The target is the bacterial transcriptional regulator MraZ: MYLVQSGKKWDNISFELDQADMLIGRSDSKIDEKNRISFPKKFRKELGDNLIVTQGFEGSLIVISKDQLKLLLEGTEGKPIIDKAARETERFLLGSAEEVKLDDKGRFIIPEHLRKYANLSQEVSCLGIIRYVQIWDKKQWEEHNKELIENIEPITEKLSDDPSRGSGQAK

The starting design is a 77-residue minibinder: GKDEEVTEEEIALVLQYIFLNSDAEAFAERMKDPELKKLVKELGDKIFEALEKNPEEAEKALKDLEALLIYLVVNNS

Here is the predicted structure of the unmutated complex.
């Protein structure tokens, strides 16, 4: 059974996705003179008011709800290597992360150390990735996305080694 | 000092795995594409095994999973 293979480590995650719309797509935004980002309304509705902003991957930022982060970390309990690292990850993440609150116009201040980490200019791209949002400097995202598009077919070929794979291509 | 403490790099790898793999599996399930579902699961299993033994291999596979997920979510919207 699929649950047995990825089992207990994914149960809470599946529950969360079943109950909420997914964050999907790209929305460009700007950072104003007071270092506030206009957080896209479509992502704001899904994430609510209790947001955490922290360092992400490849020089991006992650914006996730506090509740979603808790559920994600709780879903890793009981797995030897993940459970051990998840406690250290929670402490590290909370120590580097900033709680932020949206103002009446859906804006929040991006802390200076996070703006420096992500090398943000005034134009940013917000990417909905299922349960969290990535914030990228817009030019860095466009450069990164070019590389992703150029390399996606080799990635899918590397991961799939099925003799019957030669029919109908992925979309 | 030779400590068996979890390094910041190992913490980052586990965090990336948790966020990326769980979201990729959920996305694949919603798309109802058996080939995508198989690819995501196989990559996730490979990353999980590598987290304990080959941090460099795990990091490389996490980048591949991120590329796959972002491509499908962002460029197909």
């Amino acid at each position: 059974m699929y649950l047995v293979q990825s089992g207990k480590k994914w149960d809470n995650i599946s529950f969360e996705l079943d109950q909420a719309d997914m964050l999907i797509g790209r929305s460009d935004s700007k950072i104003d003179e007071k270092n506030r980002i206009s957080f896209p309304k479509k992502f704001r509705k899904e994430l609510g008011d209790n947001l955490i902003v922290t360092q992400g991957f490849e020089g991006s930022l992650i914006v996730i709800s506090k509740d979603q982060l808790k559920l994600l970390l709780e879903g890793t309990e009981g797995k030897p290597i993940i459970d051990k690292a998840a406690r250290e990850t929670e402490r590290f993440l909370l120590g580097s992360a900033e709680e932020v609150k949206l103002d009446d116009k859906g804006r929040f201040i991006i802390p200076e150390h996070l703006r420096k980490y992500a090398n943000l200019s005034q134009e940013v791209s917000c990417l909905g990735i299922i349960r969290y949002v990535q914030i990228w400097d817009k030019k860095q995202w466009e450069e990164h996305n070019k590389e992703l598009i150029e390399n996606i077919e080799p990635i899918t070929e590397k991961l799939s080694d099925d003799p019957s794979r030669g029919s109908g291509q992925a979309k | 000092g030779k400590d068996e403490e979890v390094t910041e790099e190992e913490i980052a790898l586990v965090l990336q795995y948790i966020f990326l793999n769980s979201d990729a599996e959920a996305f694949a399930e919603r798309m109802k594409d058996p080939e995508l579902k198989k690819l995501v699961k196989e990559l996730g299993d490979k990353i999980f095994e590598a987290l304990e033994k080959n941090p460099e291999e795990a990091e490389k596979a996490l980048k591949d999973l991120e590329a796959l997920l972002i491509y499908l979510v962002v460029n197909n919207s």

The site is broad and largely hydrophobic. The binder's first helix lies against target Leu72, Thr76 and the stretch from Ile82 to Leu93, then reaches Ile130, Arg131 and Tyr132. The end of its second helix meets target Ile81 and Ile82, while its third helix covers target Trp141, Leu148, Ile152 and Ile155. Target Phe57 touches both the first and third helices.

All structures and outcomes here come from computation, with no affinity measured. Each round mutates the best binder so far, called the template, and is compared with it.

## Round 1: Phe19Trp and Glu25Asp

Phe19Trp with Glu25Asp ranks worse than the starting design. In the first helix, binder Phe19 nestles against target Leu69, Leu72 and Tyr132, while binder Glu25 has no consistent partner. Tryptophan may be too bulky for that hydrophobic pocket, but the variant cannot be placed reliably on the target, and neither mutation is tested alone.

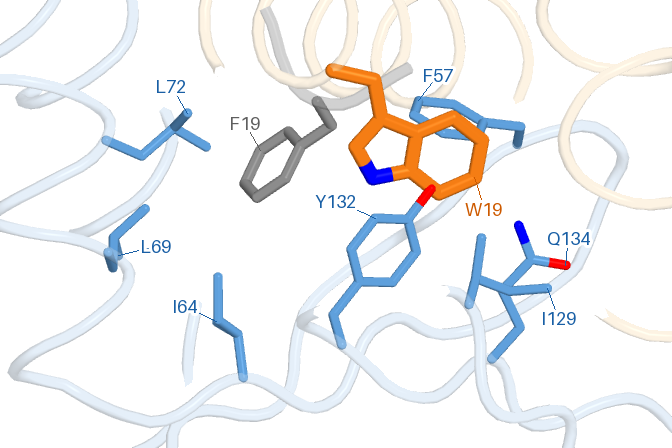
Phe19Trp, overlaid on the template's pose near target Leu69, Leu72 and Tyr132, with the old side chain gray, the new one orange and target residues blue. Dashes in these pictures mark polar contacts in a single prediction; the discussion ignores those that don't recur across predictions.

## Round 2: Phe19Trp and Glu52Tyr

Pairing Phe19Trp with Glu52Tyr is also predicted to diminish binding. Binder Glu52, in a loop, rests against target Ile81, and tyrosine replaces its charge with an aromatic ring. The new contacts are again uncertain. Two losses sharing Trp19 cast suspicion on it without proving it responsible.

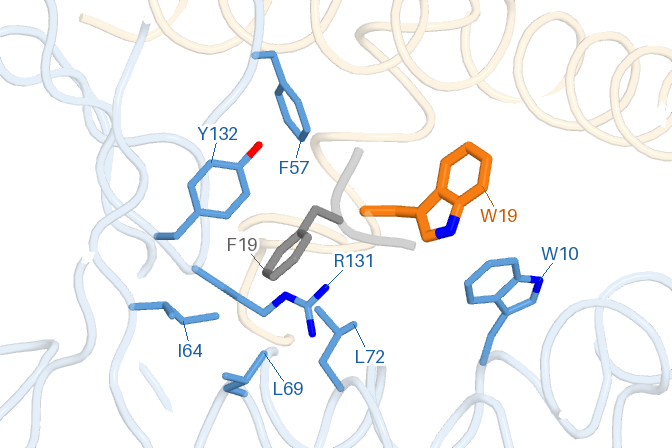
Phe19Trp, laid onto the template's pose beside target Phe57, Leu72 and Tyr132.

## Round 3: Ala26Leu and Lys60Asp

The calculation disfavors Ala26Leu with Lys60Asp. Binder Ala26, in the first helix, only grazes target Met22 and Ile130, and binder Lys60, in the third, makes no lasting contact. Leucine could crowd the interface, or aspartate could weaken its helix, but no dependable pose emerges to distinguish these ideas.

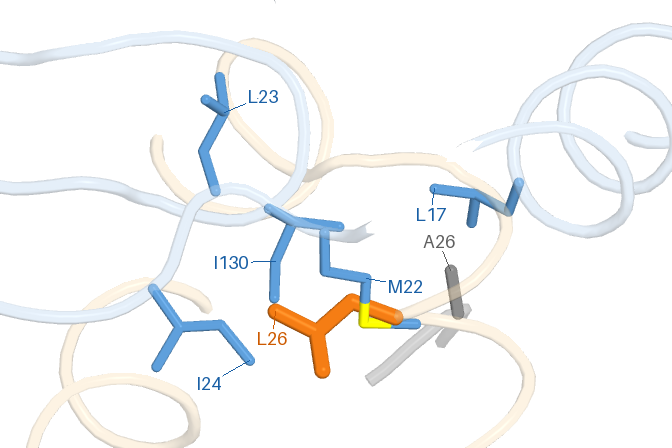
Ala26Leu, superimposed on the template's pose near target Leu17, Met22 and Ile130.

## Round 4: Ala26Asn and Ser77Ile

With Ala26Asn and Ser77Ile, predicted binding is greatly reduced. The binder's terminal Ser77 lightly brushes target Ile24 and Gly25, so both mutations alter marginal contacts. Position 26 may prefer a small residue, but those contacts do not explain so large a loss, and the variant's placement is unresolved.

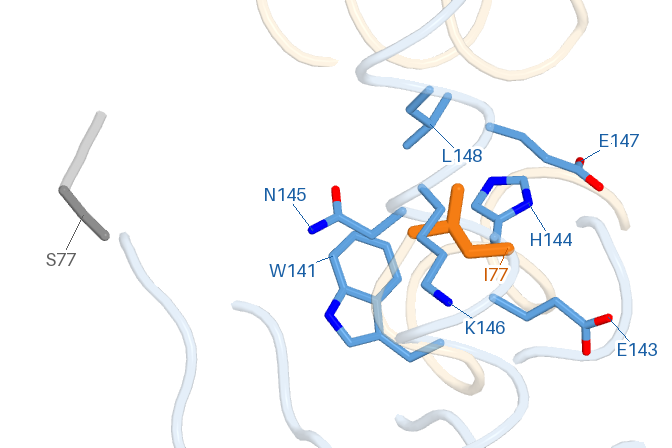
Ser77Ile, overlaid on the template's pose with target Trp141, His144 and Asn145.

## Round 5: Leu20Met and Leu68Ala

Leu20Met plus Leu68Ala ranks far worse. Binder Leu20, in the first helix, leans on target Phe57, while binder Leu68, in the third, just reaches target Ile152. Methionine is more flexible, and alanine removes bulk that may support the binder's own fold. Without a trustworthy pose, both explanations remain guesses.

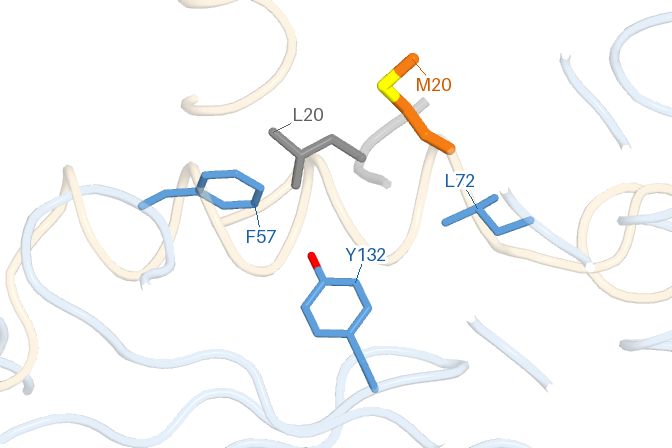
Leu20Met, laid onto the template's pose near target Phe57, Leu72 and Tyr132.

## Round 6: Glu66Phe and Tyr71Trp

The predicted effect of Glu66Phe with Tyr71Trp is strongly negative. In the binder's third helix, Glu66 meets target Phe57 and Tyr71 meets target Ile152. Larger aromatics might seem suited to such greasy partners, yet no clear binding arrangement results, perhaps because one or both rings lack room.

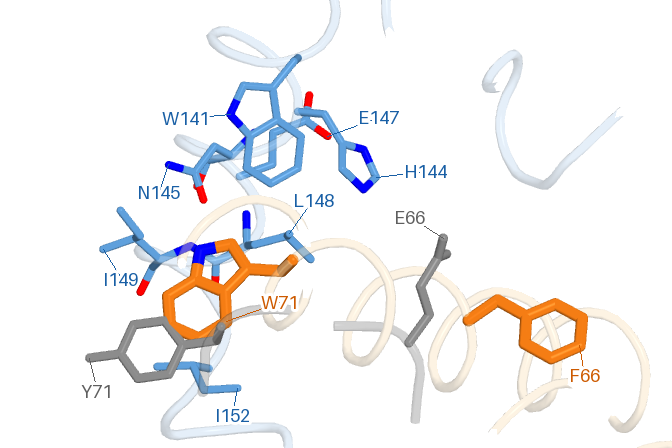
Tyr71Trp and Glu66Phe, superimposed on the template's pose with target Trp141, Leu148 and Ile152.

## Round 7: Ile11Arg

Ile11Arg alone ranks worse, so the starting design remains the template. Binder Ile11, early in the first helix, sits against target Glu88, Thr89 and Phe92. Arginine could in principle pair with the glutamate, but the variant has no reliable pose. In this template, isoleucine's compact hydrophobic packing may be worth more.

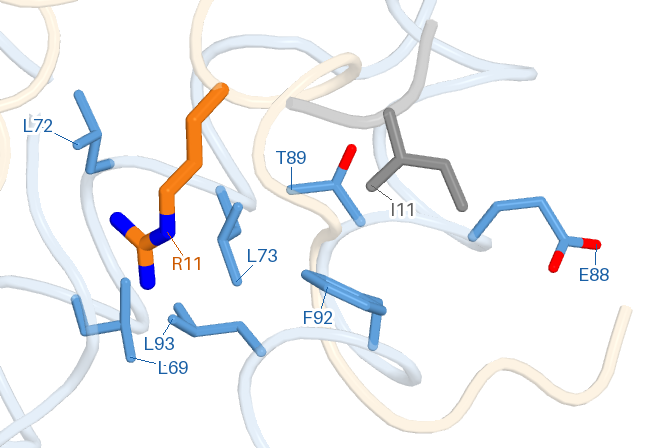
Ile11Arg, overlaid on the template's pose beside target Glu88, Thr89 and Phe92.

## Round 8: Leu43Tyr

Leu43Tyr leaves predicted binding essentially unchanged and is not kept. Binder Leu43, in the second helix, has no stable target contact, and tyrosine only skims target Ile155. The extra reach apparently adds little.

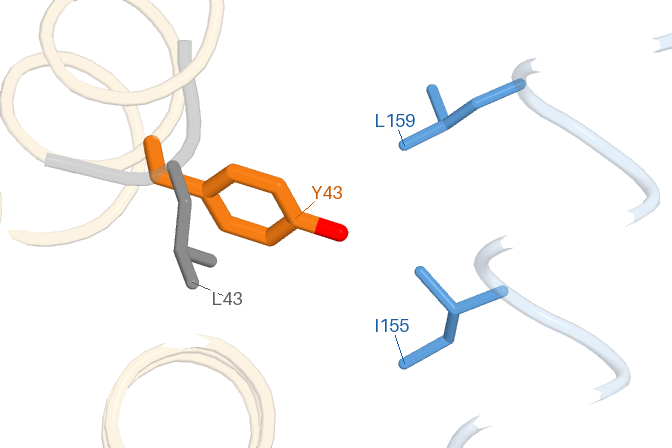
Leu43Tyr with target Ile155 and Leu159.

## Round 9: Phe48Lys

Phe48Lys is predicted to boost binding and enters the template. In the binder's second helix, Phe48 contacts target Ile81 and Ile82, whereas lysine lies against target Lys79 and Ile82. Binder Glu49 gains a salt bridge to target Lys79, and target Lys84 picks up a backbone hydrogen bond from binder Glu4 and packing from binder Val6.

In exchange, binder Ile11 loses its packing with target Phe92, binder Ile18 leaves target Ile82, and binder Asp23 loses its salt bridge to target Arg131. The flexible lysine may let the interface settle differently.

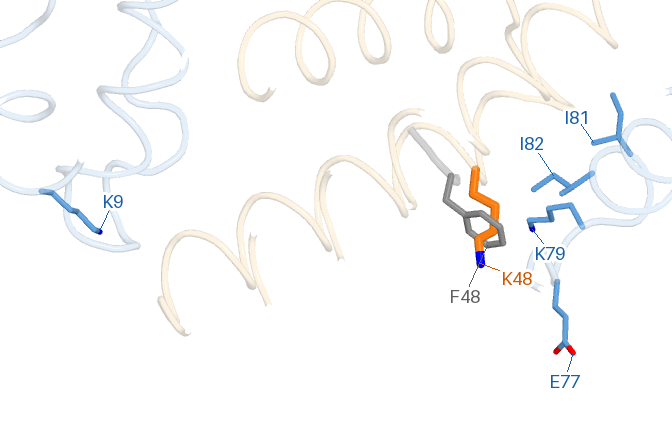
Phe48Lys beside target Lys79, Ile81 and Ile82.

## Round 10: Ile18Ala and Asp23Ser

Ile18Ala with Asp23Ser ranks better, and both first-helix mutations carry forward. Binder Ile18 touches target Leu72, Leu73, Thr76 and Ala86, while alanine keeps only faint contact with Leu72 and Thr76. Binder Asp23 lies against target Ile129, Ile130 and Tyr132; serine retains the first two and hydrogen-bonds to the Ile129 backbone.

Binder Ser22 also gains target Leu72, and binder Arg30 pairs with target Asp21, although binder Glu49 loses its salt bridge. Smaller side chains may seat the helix better, but this round cannot divide the credit.

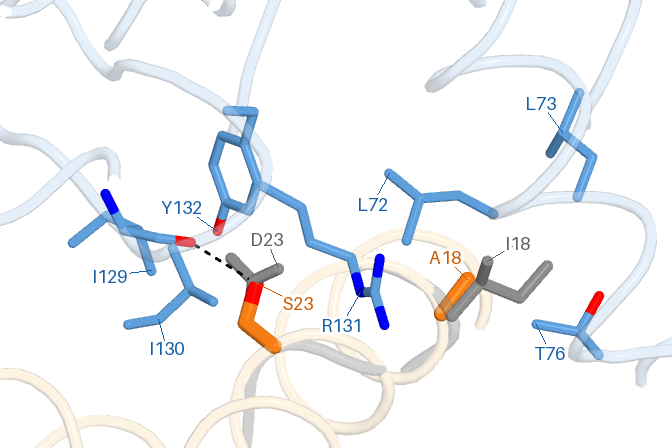
Asp23Ser and Ile18Ala with target Leu72, Thr76, Ile129 and Ile130.

## Round 11: Val6Leu and Leu68Ile

The predicted effect of Val6Leu with Leu68Ile is about neutral, and the template stands. At binder loop position 6, leucine adds target Ile81 to valine's contacts with Lys84 and Ala85. Either residue at binder position 68 meets target Ile155. These conservative swaps largely preserve the packing, and even the return of binder Glu49's salt bridge to target Lys79 brings no clear gain.

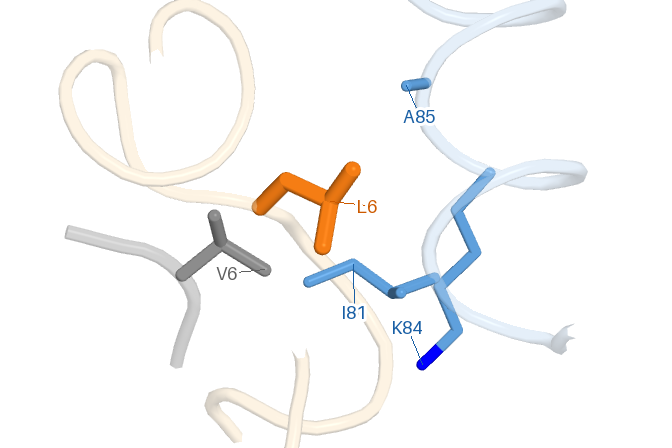
Val6Leu near target Ile81, Lys84 and Ala85.

## Round 12: Ile11Arg and Glu52Asp

Ile11Arg together with Glu52Asp is favored by the calculation, giving a new template. By now binder Ile11 only brushes target Glu88, Thr89 and Phe92. Arginine packs against the first two and makes a backbone hydrogen bond with Thr89. Binder Asp52 keeps target Ile81 and adds a salt bridge to Lys79. Other packing shifts too, with binder Leu20 gaining target Tyr132 and binder Ser22 losing target Leu72.

Compare round 7, where Ile11Arg is disfavored. There may now be less isoleucine packing to sacrifice, or Asp52 may supply the benefit.

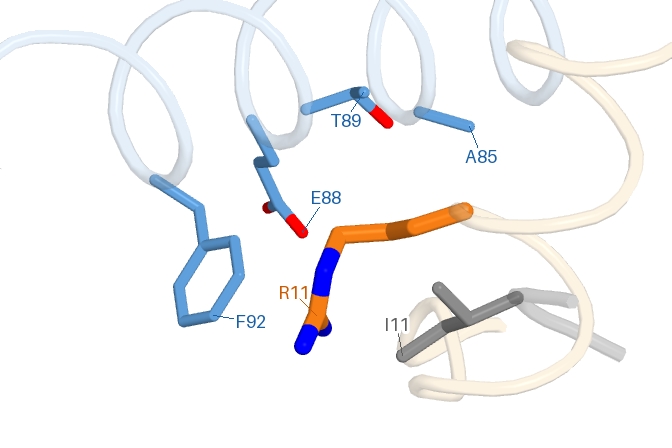
Ile11Arg with target Ala85, Glu88, Thr89 and Phe92.

## Round 13: Ser23Asp

The reversion Ser23Asp sharply reduces predicted binding, so serine stays. Binder Ser23 hydrogen-bonds to the backbone of target Ile129 and Arg131. Aspartate gives up those bonds, forming a salt bridge with target Arg131 and packing along Ile130 to Tyr132. Binder Arg11 also loses its hydrogen bond, and binder Leu20 and Leu43 lose target Tyr132 and Leu159, respectively.

This single mutation isolates position 23. Serine's small hydroxyl can both donate and accept hydrogen bonds, which probably suits this stretch of backbone better than a carboxylate does.

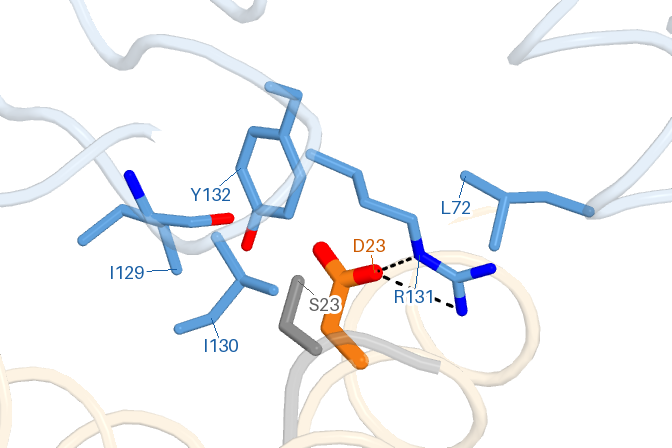
Ser23Asp beside target Ile129, Ile130, Arg131 and Tyr132.

## Round 14: Phe19Ile and Glu35Lys

Predicted binding improves with Phe19Ile and Glu35Lys, and both are kept. Binder Phe19 contacts target Ile64 and Tyr132 in this template, while isoleucine reaches Ile62, Leu72 and Tyr132. In the second helix, binder Glu35 scarcely meets target Gln5 and Trp10, whereas lysine lies against Leu159 and Asp161.

Binder Phe27 gains target Trp10 and Ile13, while the losses include binder Asp64's salt bridge to target Lys158. A smaller branched residue may fit the pocket better, and a positive charge may suit target Asp161, but their effects are not separated.

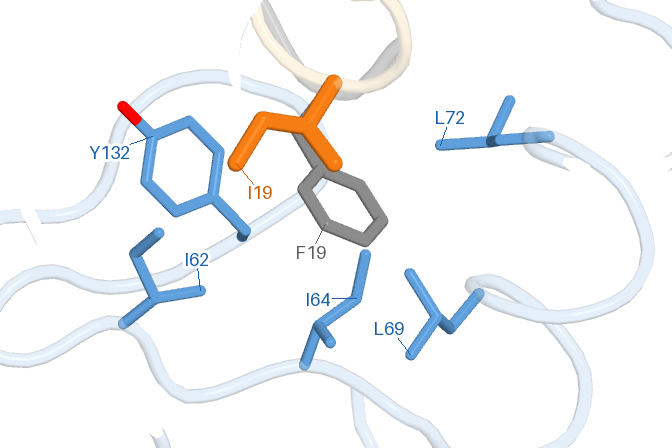
Phe19Ile among target Ile62, Ile64, Leu72 and Tyr132.

## Round 15: Ala18Asn and Leu72Phe

Ala18Asn with Leu72Phe ranks worse, and neither is retained. Binder Ala18 touches target Leu72, whereas asparagine touches Thr76. The binder's own Leu72, in the third helix, contacts target Trp10 and Leu159, and phenylalanine adds Leu3. Binder Ile19 and Val74 gain packing, but binder Val6, Val14 and Tyr17 lose target Glu88, Ala86 and Thr76, respectively. A polar amide beside a hydrophobic patch may be costly, though the larger ring could also be responsible.

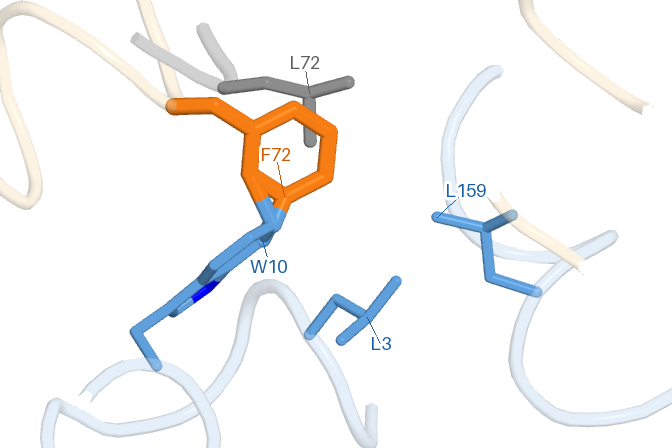
Binder Leu72Phe with target Leu3, Trp10 and Leu159.

## The final design and what the target wants

The best design is the template from round 14: GKDEEVTEEERALVLQYAILNSSAEAFAERMKDPKLKKLVKELGDKIKEALDKNPEEAEKALKDLEALLIYLVVNNS

It carries Ile11Arg, Ile18Ala, Phe19Ile, Asp23Ser, Glu35Lys, Phe48Lys and Glu52Asp. It ranks far better than the start, and its interface is confidently predicted.

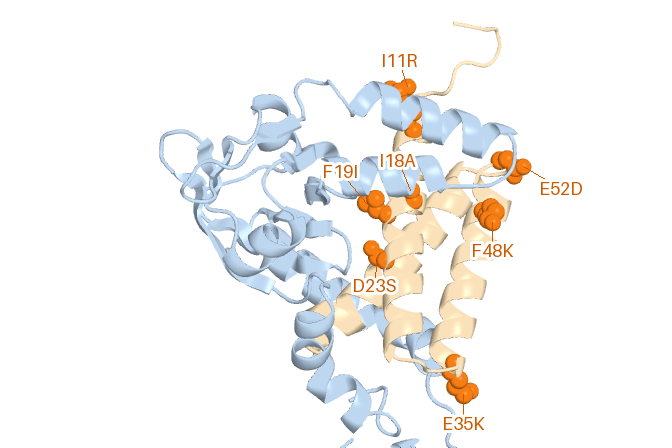
The final complex, with the target pale blue, the binder pale orange and side chains that differ from the start as orange spheres.

The predictions favor broad hydrophobic packing with well-placed polar contacts. In the binder's first helix, Val14 and Leu15 cover the target helix from Ala85 to Leu93, and Ile19 and Leu20 meet target Tyr132. Binder Phe27 and Leu72 engage target Trp10, while binder Ile70 and Tyr71 surround target Leu148.

The clearest preferences on the binder are a small hydroxyl at 23, bonding to the target backbone, and lysine over phenylalanine at 48. With support only from paired mutations, the calculation also favors alanine at 18, a branched aliphatic residue at 19, lysine at 35 and aspartate at 52. Arginine at 11 depends on its context.

Above all, the predictions argue against aspartate at binder position 23, despite its salt bridge. More tentatively, they discourage tryptophan at 19, larger residues at 26, asparagine at 18 and extra aromatic bulk along the third helix.